# Interface edits in a minibinder against a DUF2200 domain-containing protein

The target was a DUF2200 domain-containing protein.

Target sequence: MGDDLSSVFKKVTRKGRTKEELAEVICWLTQLDTTELEQTITSTQTLAEFFAKIKLNPKANLIKGKVCGIQVEVLADPFLRKVRYLDKLVDELAQGKPMAKVLRT

Starting binder sequence: QSEEMKRYEKLYRKHYPEFKKFVEENEDDDELRSKFVDFMIKIFKKNGVDISKDVAEAYFLWLIIILILKN

All structures, and all judgments of whether an edit strengthened, weakened or preserved binding, were computed rather than measured.

## 1. D28N and A58F

Together, D28N and A58F were expected to weaken the complex greatly, and the starting design remained the parent. In the binder's loop, Asn28 lay against target Lys10, without the salt bridge Asp28 had made to target Arg14. In helix 3, Ala58 had touched only target Val83, whereas Phe58 also reached Ala48, Phe51 and Phe79. Nearby, binder Trp62 lost target Thr46 and Phe50, suggesting crowding, although neither edit was tested alone.

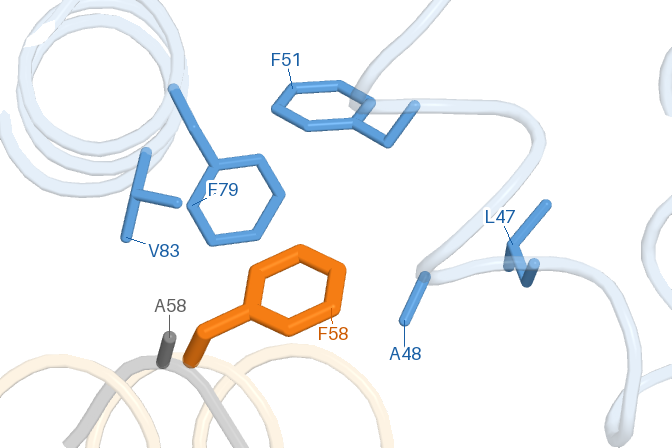
A58F with target Leu47, Ala48, Phe51, Phe79 and Val83; the old side chain is gray, the new one orange and target residues blue. In every panel, a dashed line is a polar contact in that particular model; some don't hold up in repeat predictions, and the text doesn't count them.

## 2. E27K and D28Y

For E27K with D28Y, predicted binding was flat, and the parent was kept. Both loop positions gave up salt bridges to target Arg14, and position 27 also left target Phe9. Tyr28 rested on target Lys10, which Lys27 only grazed. These salt bridges therefore seemed dispensable, or replaceable by packing.

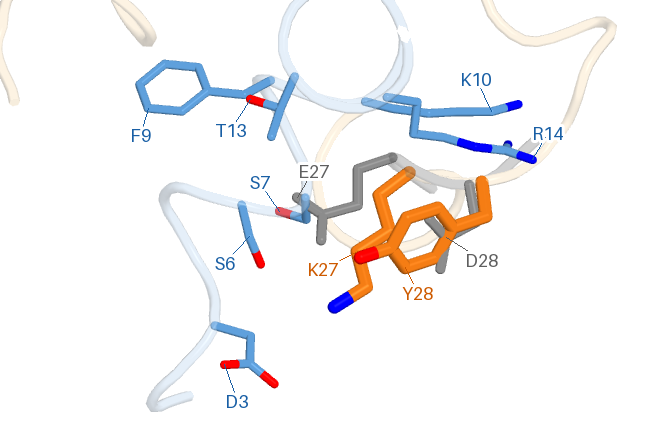
E27K and D28Y with target Phe9, Lys10 and Arg14.

## 3. E31N and I64T

For predicted binding, E31N with I64T was beneficial, and this variant became the parent. Loop residue Glu31 had sat near target Asp3, so neutral Asn31, which just brushed target Met1, may have relieved charge repulsion. In helix 3, the smaller, more polar Thr64 preserved the contact with target Phe9. The contributions of the two edits could not be separated.

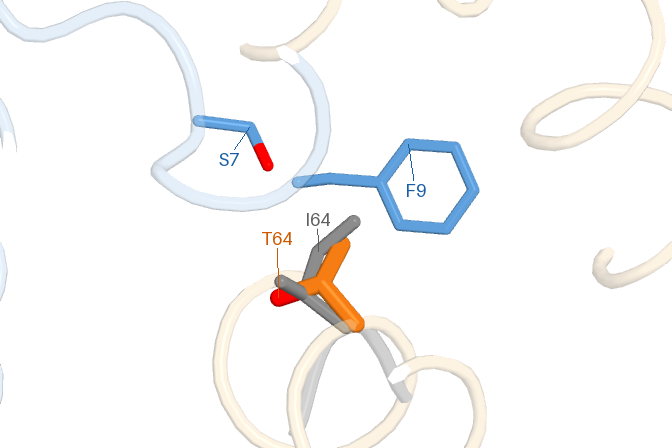
I64T with target Ser7 and Phe9.

## 4. A58W and L67S

The binder bearing A58W and L67S was predicted to fall far short of the parent and was discarded. Trp58 extended beyond target Val83 to Phe79 and Leu80, but binder Asp54 and Glu57 lost their packing against target Leu80 and Arg84. Further along helix 3, Ser67 scarcely reached target Phe9, on which Leu67 had rested. Crowding at 58, lost hydrophobic contact at 67, or both could have been responsible.

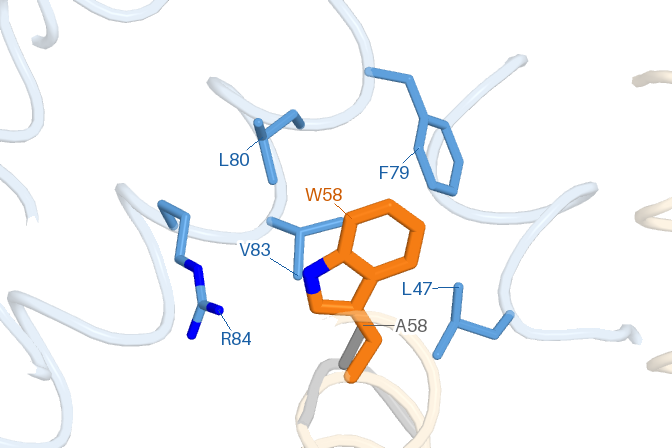
A58W with target Phe79, Leu80, Val83 and Arg84.

## 5. R13T

Modeling suggested that the binder retained its affinity upon R13T, which was not adopted. Arg13 in helix 1 had hydrogen-bonded to the backbone of target Thr44, while the shorter threonine made no lasting contact. That bond apparently contributed little.

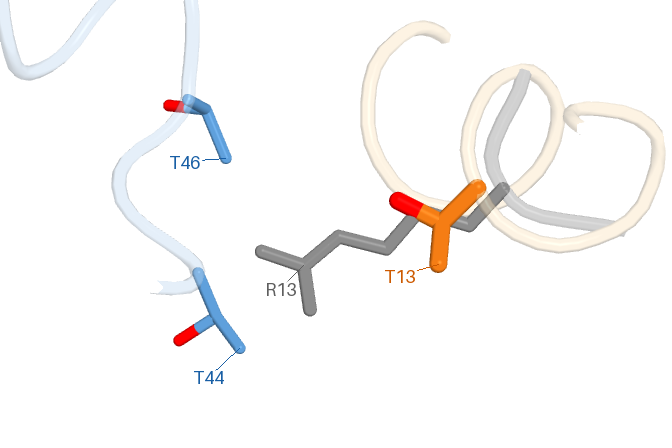
R13T with target Thr44 and Thr46.

## 6. V23S

V23S was expected to weaken the complex and was dropped. Val23 in helix 1 had leaned against target Phe9, but serine had no stable partner, and binder Leu69 also lost target Leu37. A small polar group was probably a poor substitute for valine's nonpolar surface beside an aromatic ring.

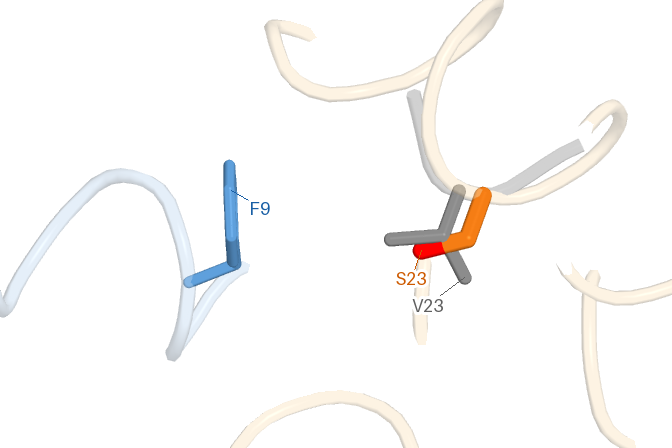
V23S with target Phe9.

## 7. R33K and D54E

With R33K and D54E, predicted binding was down, so the parent stood. Arg33 in helix 2 had touched target Cys68 and formed salt bridges with target Asp3 and Asp87; lysine kept only the proximity to like-charged target Arg84. In helix 3, Glu54 only skimmed target Leu80 and Arg84, where Asp54 had supplied packing and a salt bridge. Both edits conserved charge, suggesting that reach and geometry also mattered.

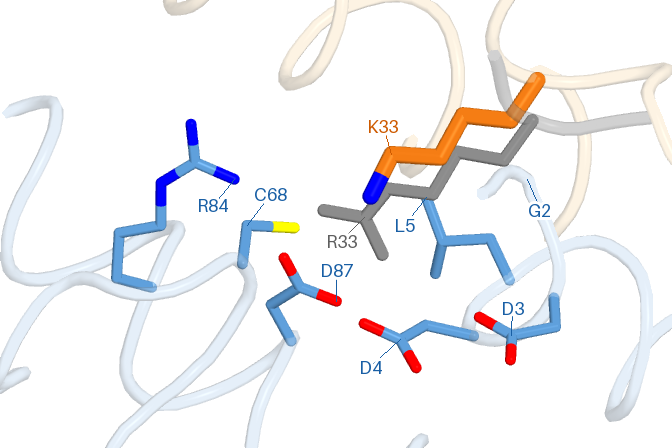
R33K with target Asp3, Cys68, Arg84 and Asp87.

## 8. L61I

In terms of modeled binding, L61I was detrimental and was not kept. This helix 3 position retained target Asp87 but exchanged Leu86 for Leu5 and Val83. Binder Val23 and Thr64 lost target Phe9, and binder Ile68 lost target Lys19. Branching closer to the backbone may have changed how the helix sat.

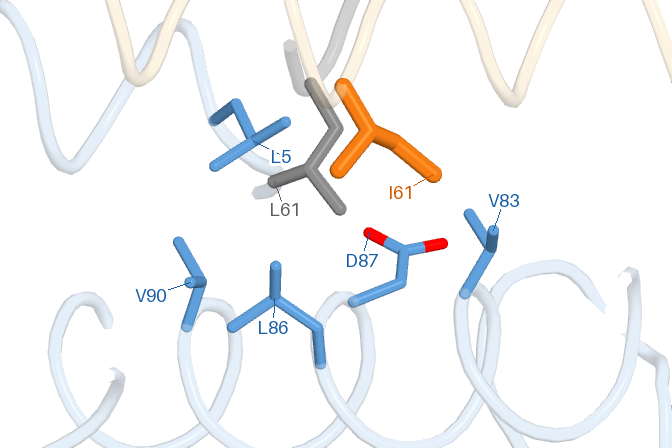
L61I with target Leu5, Val83, Leu86 and Asp87.

## 9. M5Y and E27H

The binder bearing M5Y and E27H underperformed the parent in the predictions and was set aside. In helix 1, Tyr5 kept methionine's contacts with target Ala48 and Phe79 and added a hydrogen bond to target Asp77. Loop residue His27 left target Phe9 and merely grazed Ser6, while binder Val23 also lost that ring. Lost packing may have outweighed the new bond.

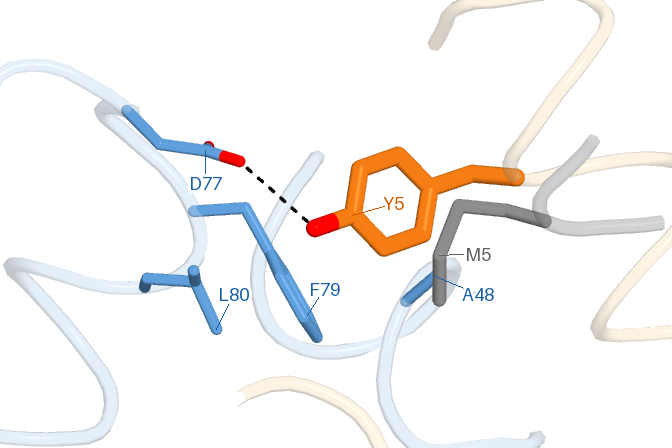
M5Y with target Ala48, Asp77 and Phe79.

## 10. R13Y

Modeling indicated that affinity was preserved upon R13Y, and the parent stayed. Tyrosine traded the hydrogen bond to the target Thr44 backbone for packing against target Thr46, again suggesting that arginine was not required here.

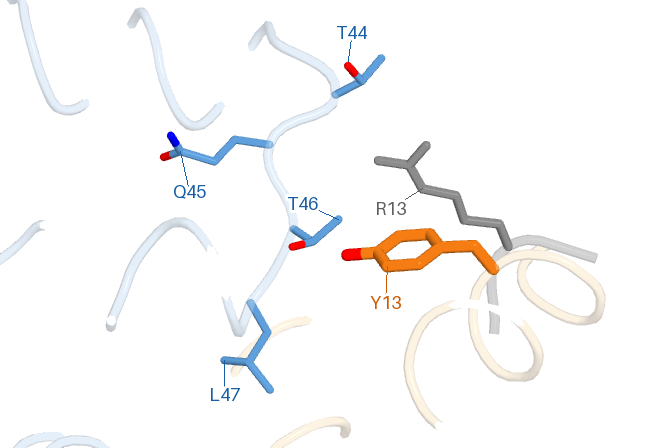
R13Y with target Thr44, Gln45, Thr46 and Leu47.

## 11. V55F and I68F

V55F with I68F was expected to weaken the complex substantially and was rejected. Both helix 3 positions gained contacts: Phe55 reached target Phe79, where valine had no steady partner, and Phe68 reached target Thr13, though it lost Val8. Meanwhile, binder Val23 and Glu27 came away from target Phe9. Either ring may have been too bulky for a close fit.

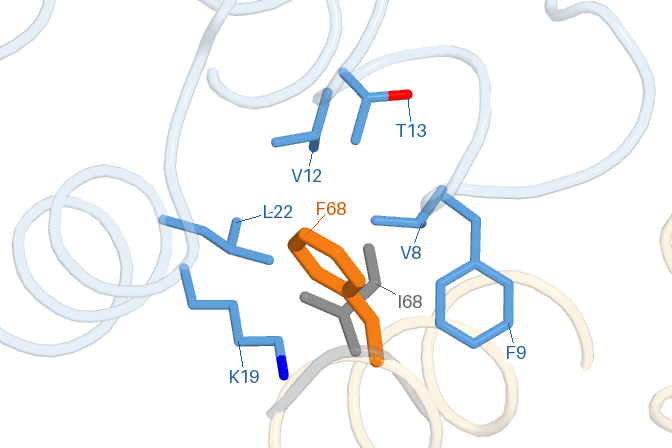
I68F with target Val8, Phe9, Val12, Thr13, Lys19 and Leu22.

## 12. R13Q

For R13Q, predicted binding was up, and the edit joined E31N and I64T in the parent. Gln13 lost the bond to the target Thr44 backbone and made no persistent contact, while binder Asp28 gained a backbone hydrogen bond to target Lys10. Threonine had also disengaged here without benefit, so the local contacts did not explain the gain.

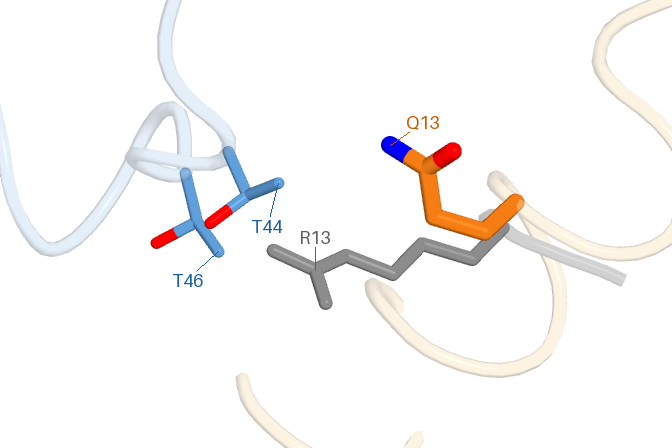
R13Q with target Thr44 and Thr46.

## 13. D28Y and L32A

As far as predicted binding went, D28Y with L32A was detrimental, and neither was kept. Tyr28 lay against target Lys10 but lost the backbone hydrogen bond to it and the salt bridge to target Arg14. In helix 2, Ala32 lost leucine's faint contact with target Ser7 and Phe9. The tolerance of D28Y in variant 2 cast suspicion on L32A, although that parent differed.

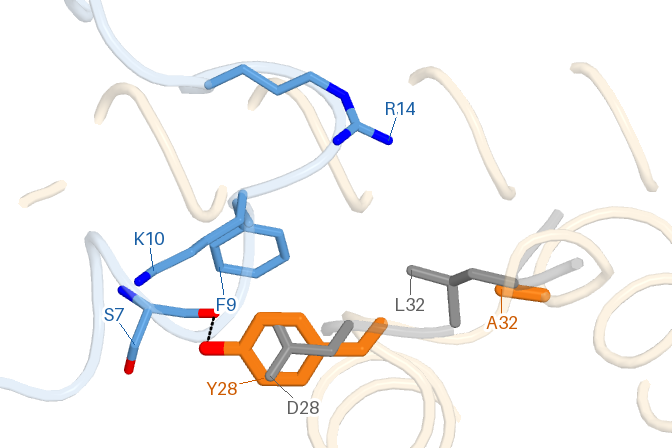
D28Y and L32A with target Ser7, Phe9, Lys10 and Arg14.

## 14. K20Y and I66H

The binder bearing K20Y and I66H was computed to underperform the parent, which was retained. In helix 1, Tyr20 brushed target Met1 and Gly2, where lysine had no steady contact. In helix 3, His66 still met target Ile41, but its polar ring was plausibly a poorer match than isoleucine. Binder Val23 and Leu67 also lost target Phe9.

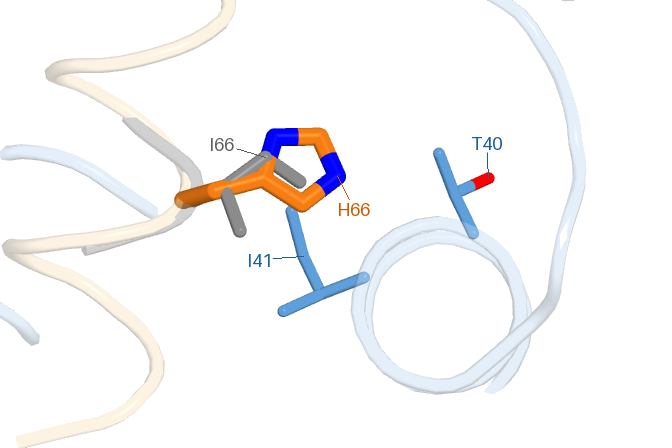
I66H with target Thr40 and Ile41.

## 15. D28Y and K70R

Modeling suggested that the binder held its affinity with D28Y and K70R, and the parent was unchanged. Tyr28 packed against target Arg14, replacing aspartate's salt bridge there and its backbone bond to target Lys10. At the end of helix 3, Arg70 kept lysine's packing on target Ile41 and added a hydrogen bond to its backbone. The edits were either individually neutral or offsetting.

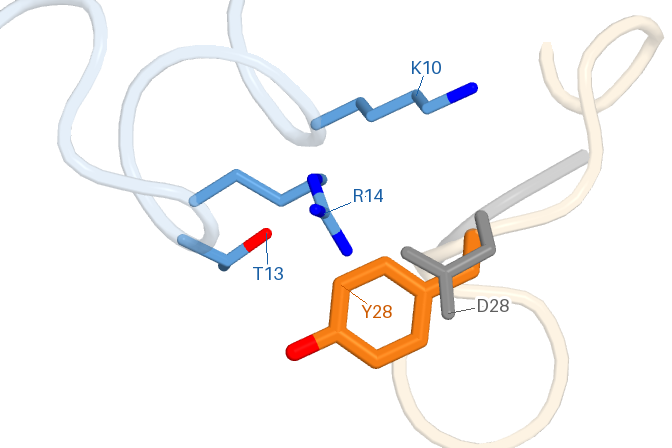
D28Y with target Lys10, Thr13 and Arg14.

## 16. I66W and N71Y

I66W with N71Y was expected to weaken the complex and was not carried forward. Trp66 touched target Thr40 as well as Ile41, but binder Leu69 lost target Leu37, possibly displaced by the large indole. Terminal Tyr71 preserved the backbone hydrogen bond to target Lys19, though a cost from its side chain could not be excluded.

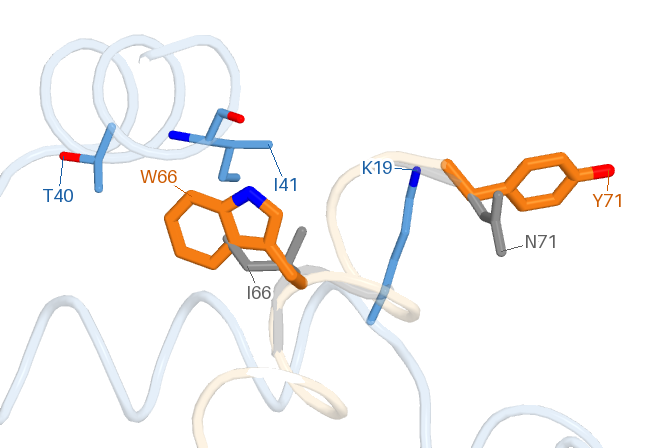
I66W and N71Y with target Lys19, Thr40 and Ile41.

## 17. E9H and N71R

With E9H and N71R, predicted binding fell, and the parent stood. His9 in helix 1 still met target Thr46, and Arg71 kept the backbone bond to target Lys19. Elsewhere, binder Leu61 shifted from target Asp87 and Val90 toward Leu5. Positive charge near target Lys19 may have been unfavorable, but the contacts gave no clear cause.

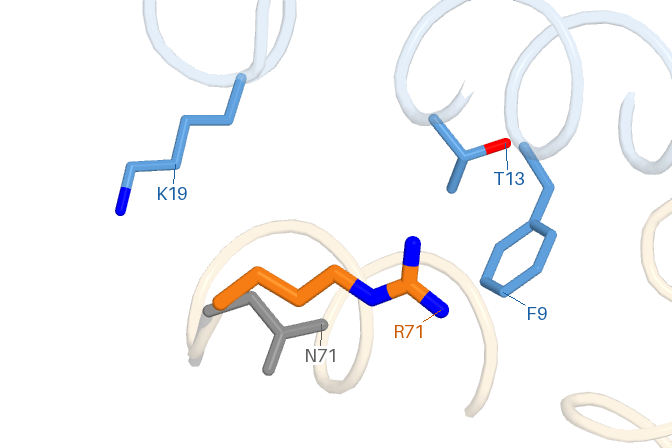
N71R with target Phe9, Thr13 and Lys19.

## 18. E9D

For computed binding, E9D was detrimental and was dropped. The shorter Asp9 kept the packing against target Thr46 and even hydrogen-bonded to it, while binder Asp28 lost its backbone bond to target Lys10. That bond had also vanished in variant 17, hinting that position 9 influenced how the binder sat.

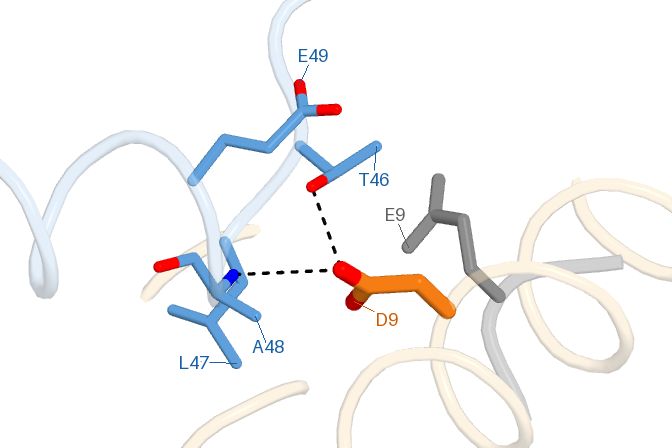
E9D with target Thr46, Leu47, Ala48 and Glu49.

## 19. K70R

The binder bearing K70R was predicted to perform like the parent and did not replace it. Arg70 again added a hydrogen bond to the backbone of target Ile41, without evident benefit. This implied that D28Y had also been roughly neutral in variant 15.

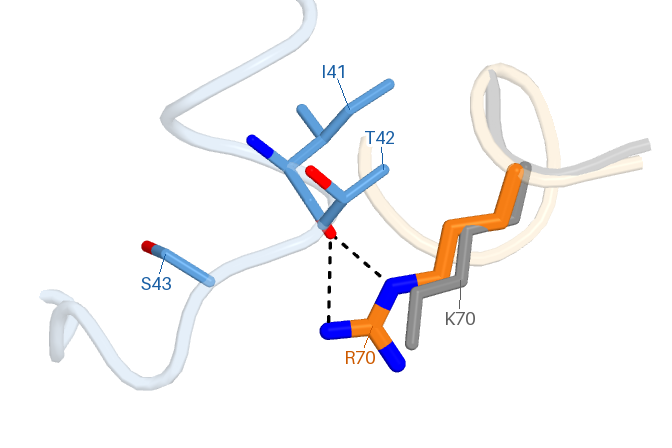
K70R with target Ile41, Thr42 and Ser43.

## Final design and target preferences

The best design carried R13Q, E31N and I64T. It was predicted to bind better than the starting binder, with a confidently modeled interface.

Final binder sequence: QSEEMKRYEKLYQKHYPEFKKFVEENEDDDNLRSKFVDFMIKIFKKNGVDISKDVAEAYFLWLTIILILKN

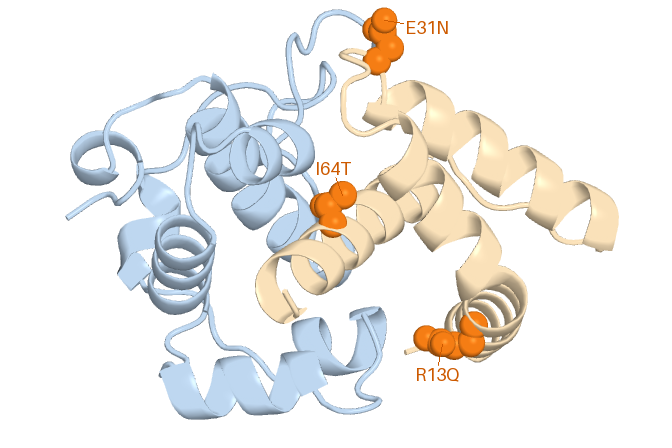
The final complex, with the target pale blue, the binder pale orange and side chains that differ from the start as orange spheres.

The predictions favored a closely fitted, largely hydrophobic face on binder helix 3. Ala58 met target Val83, Leu61 and Ile65 met target Leu86, and Tyr59 and Trp62 met target Leu47. Ile66 and Leu69 covered target Ile41, while Ile68 lay among target Val8, Phe9, Val12 and Leu22. Binder Val23, Glu27, Thr64 and Leu67 also gathered around target Phe9, where weaker variants often lost contact.

Around this core, the models favored Arg33 facing target Asp87, Asp54 and Glu57 facing target Arg84, glutamate at binder position 9, and neutral amides at 13 and 31. Binder positions 28 and 70 tolerated tyrosine and arginine, respectively.

In the binder, the predictions disfavored serine at 23 and even the conservative edits L61I and E9D. Every variant with an aromatic ring at 58, 66 or 68 also fared worse, though each carried a second edit. Small or aliphatic side chains appeared to suit those positions, and added contacts were no assurance of better predicted binding.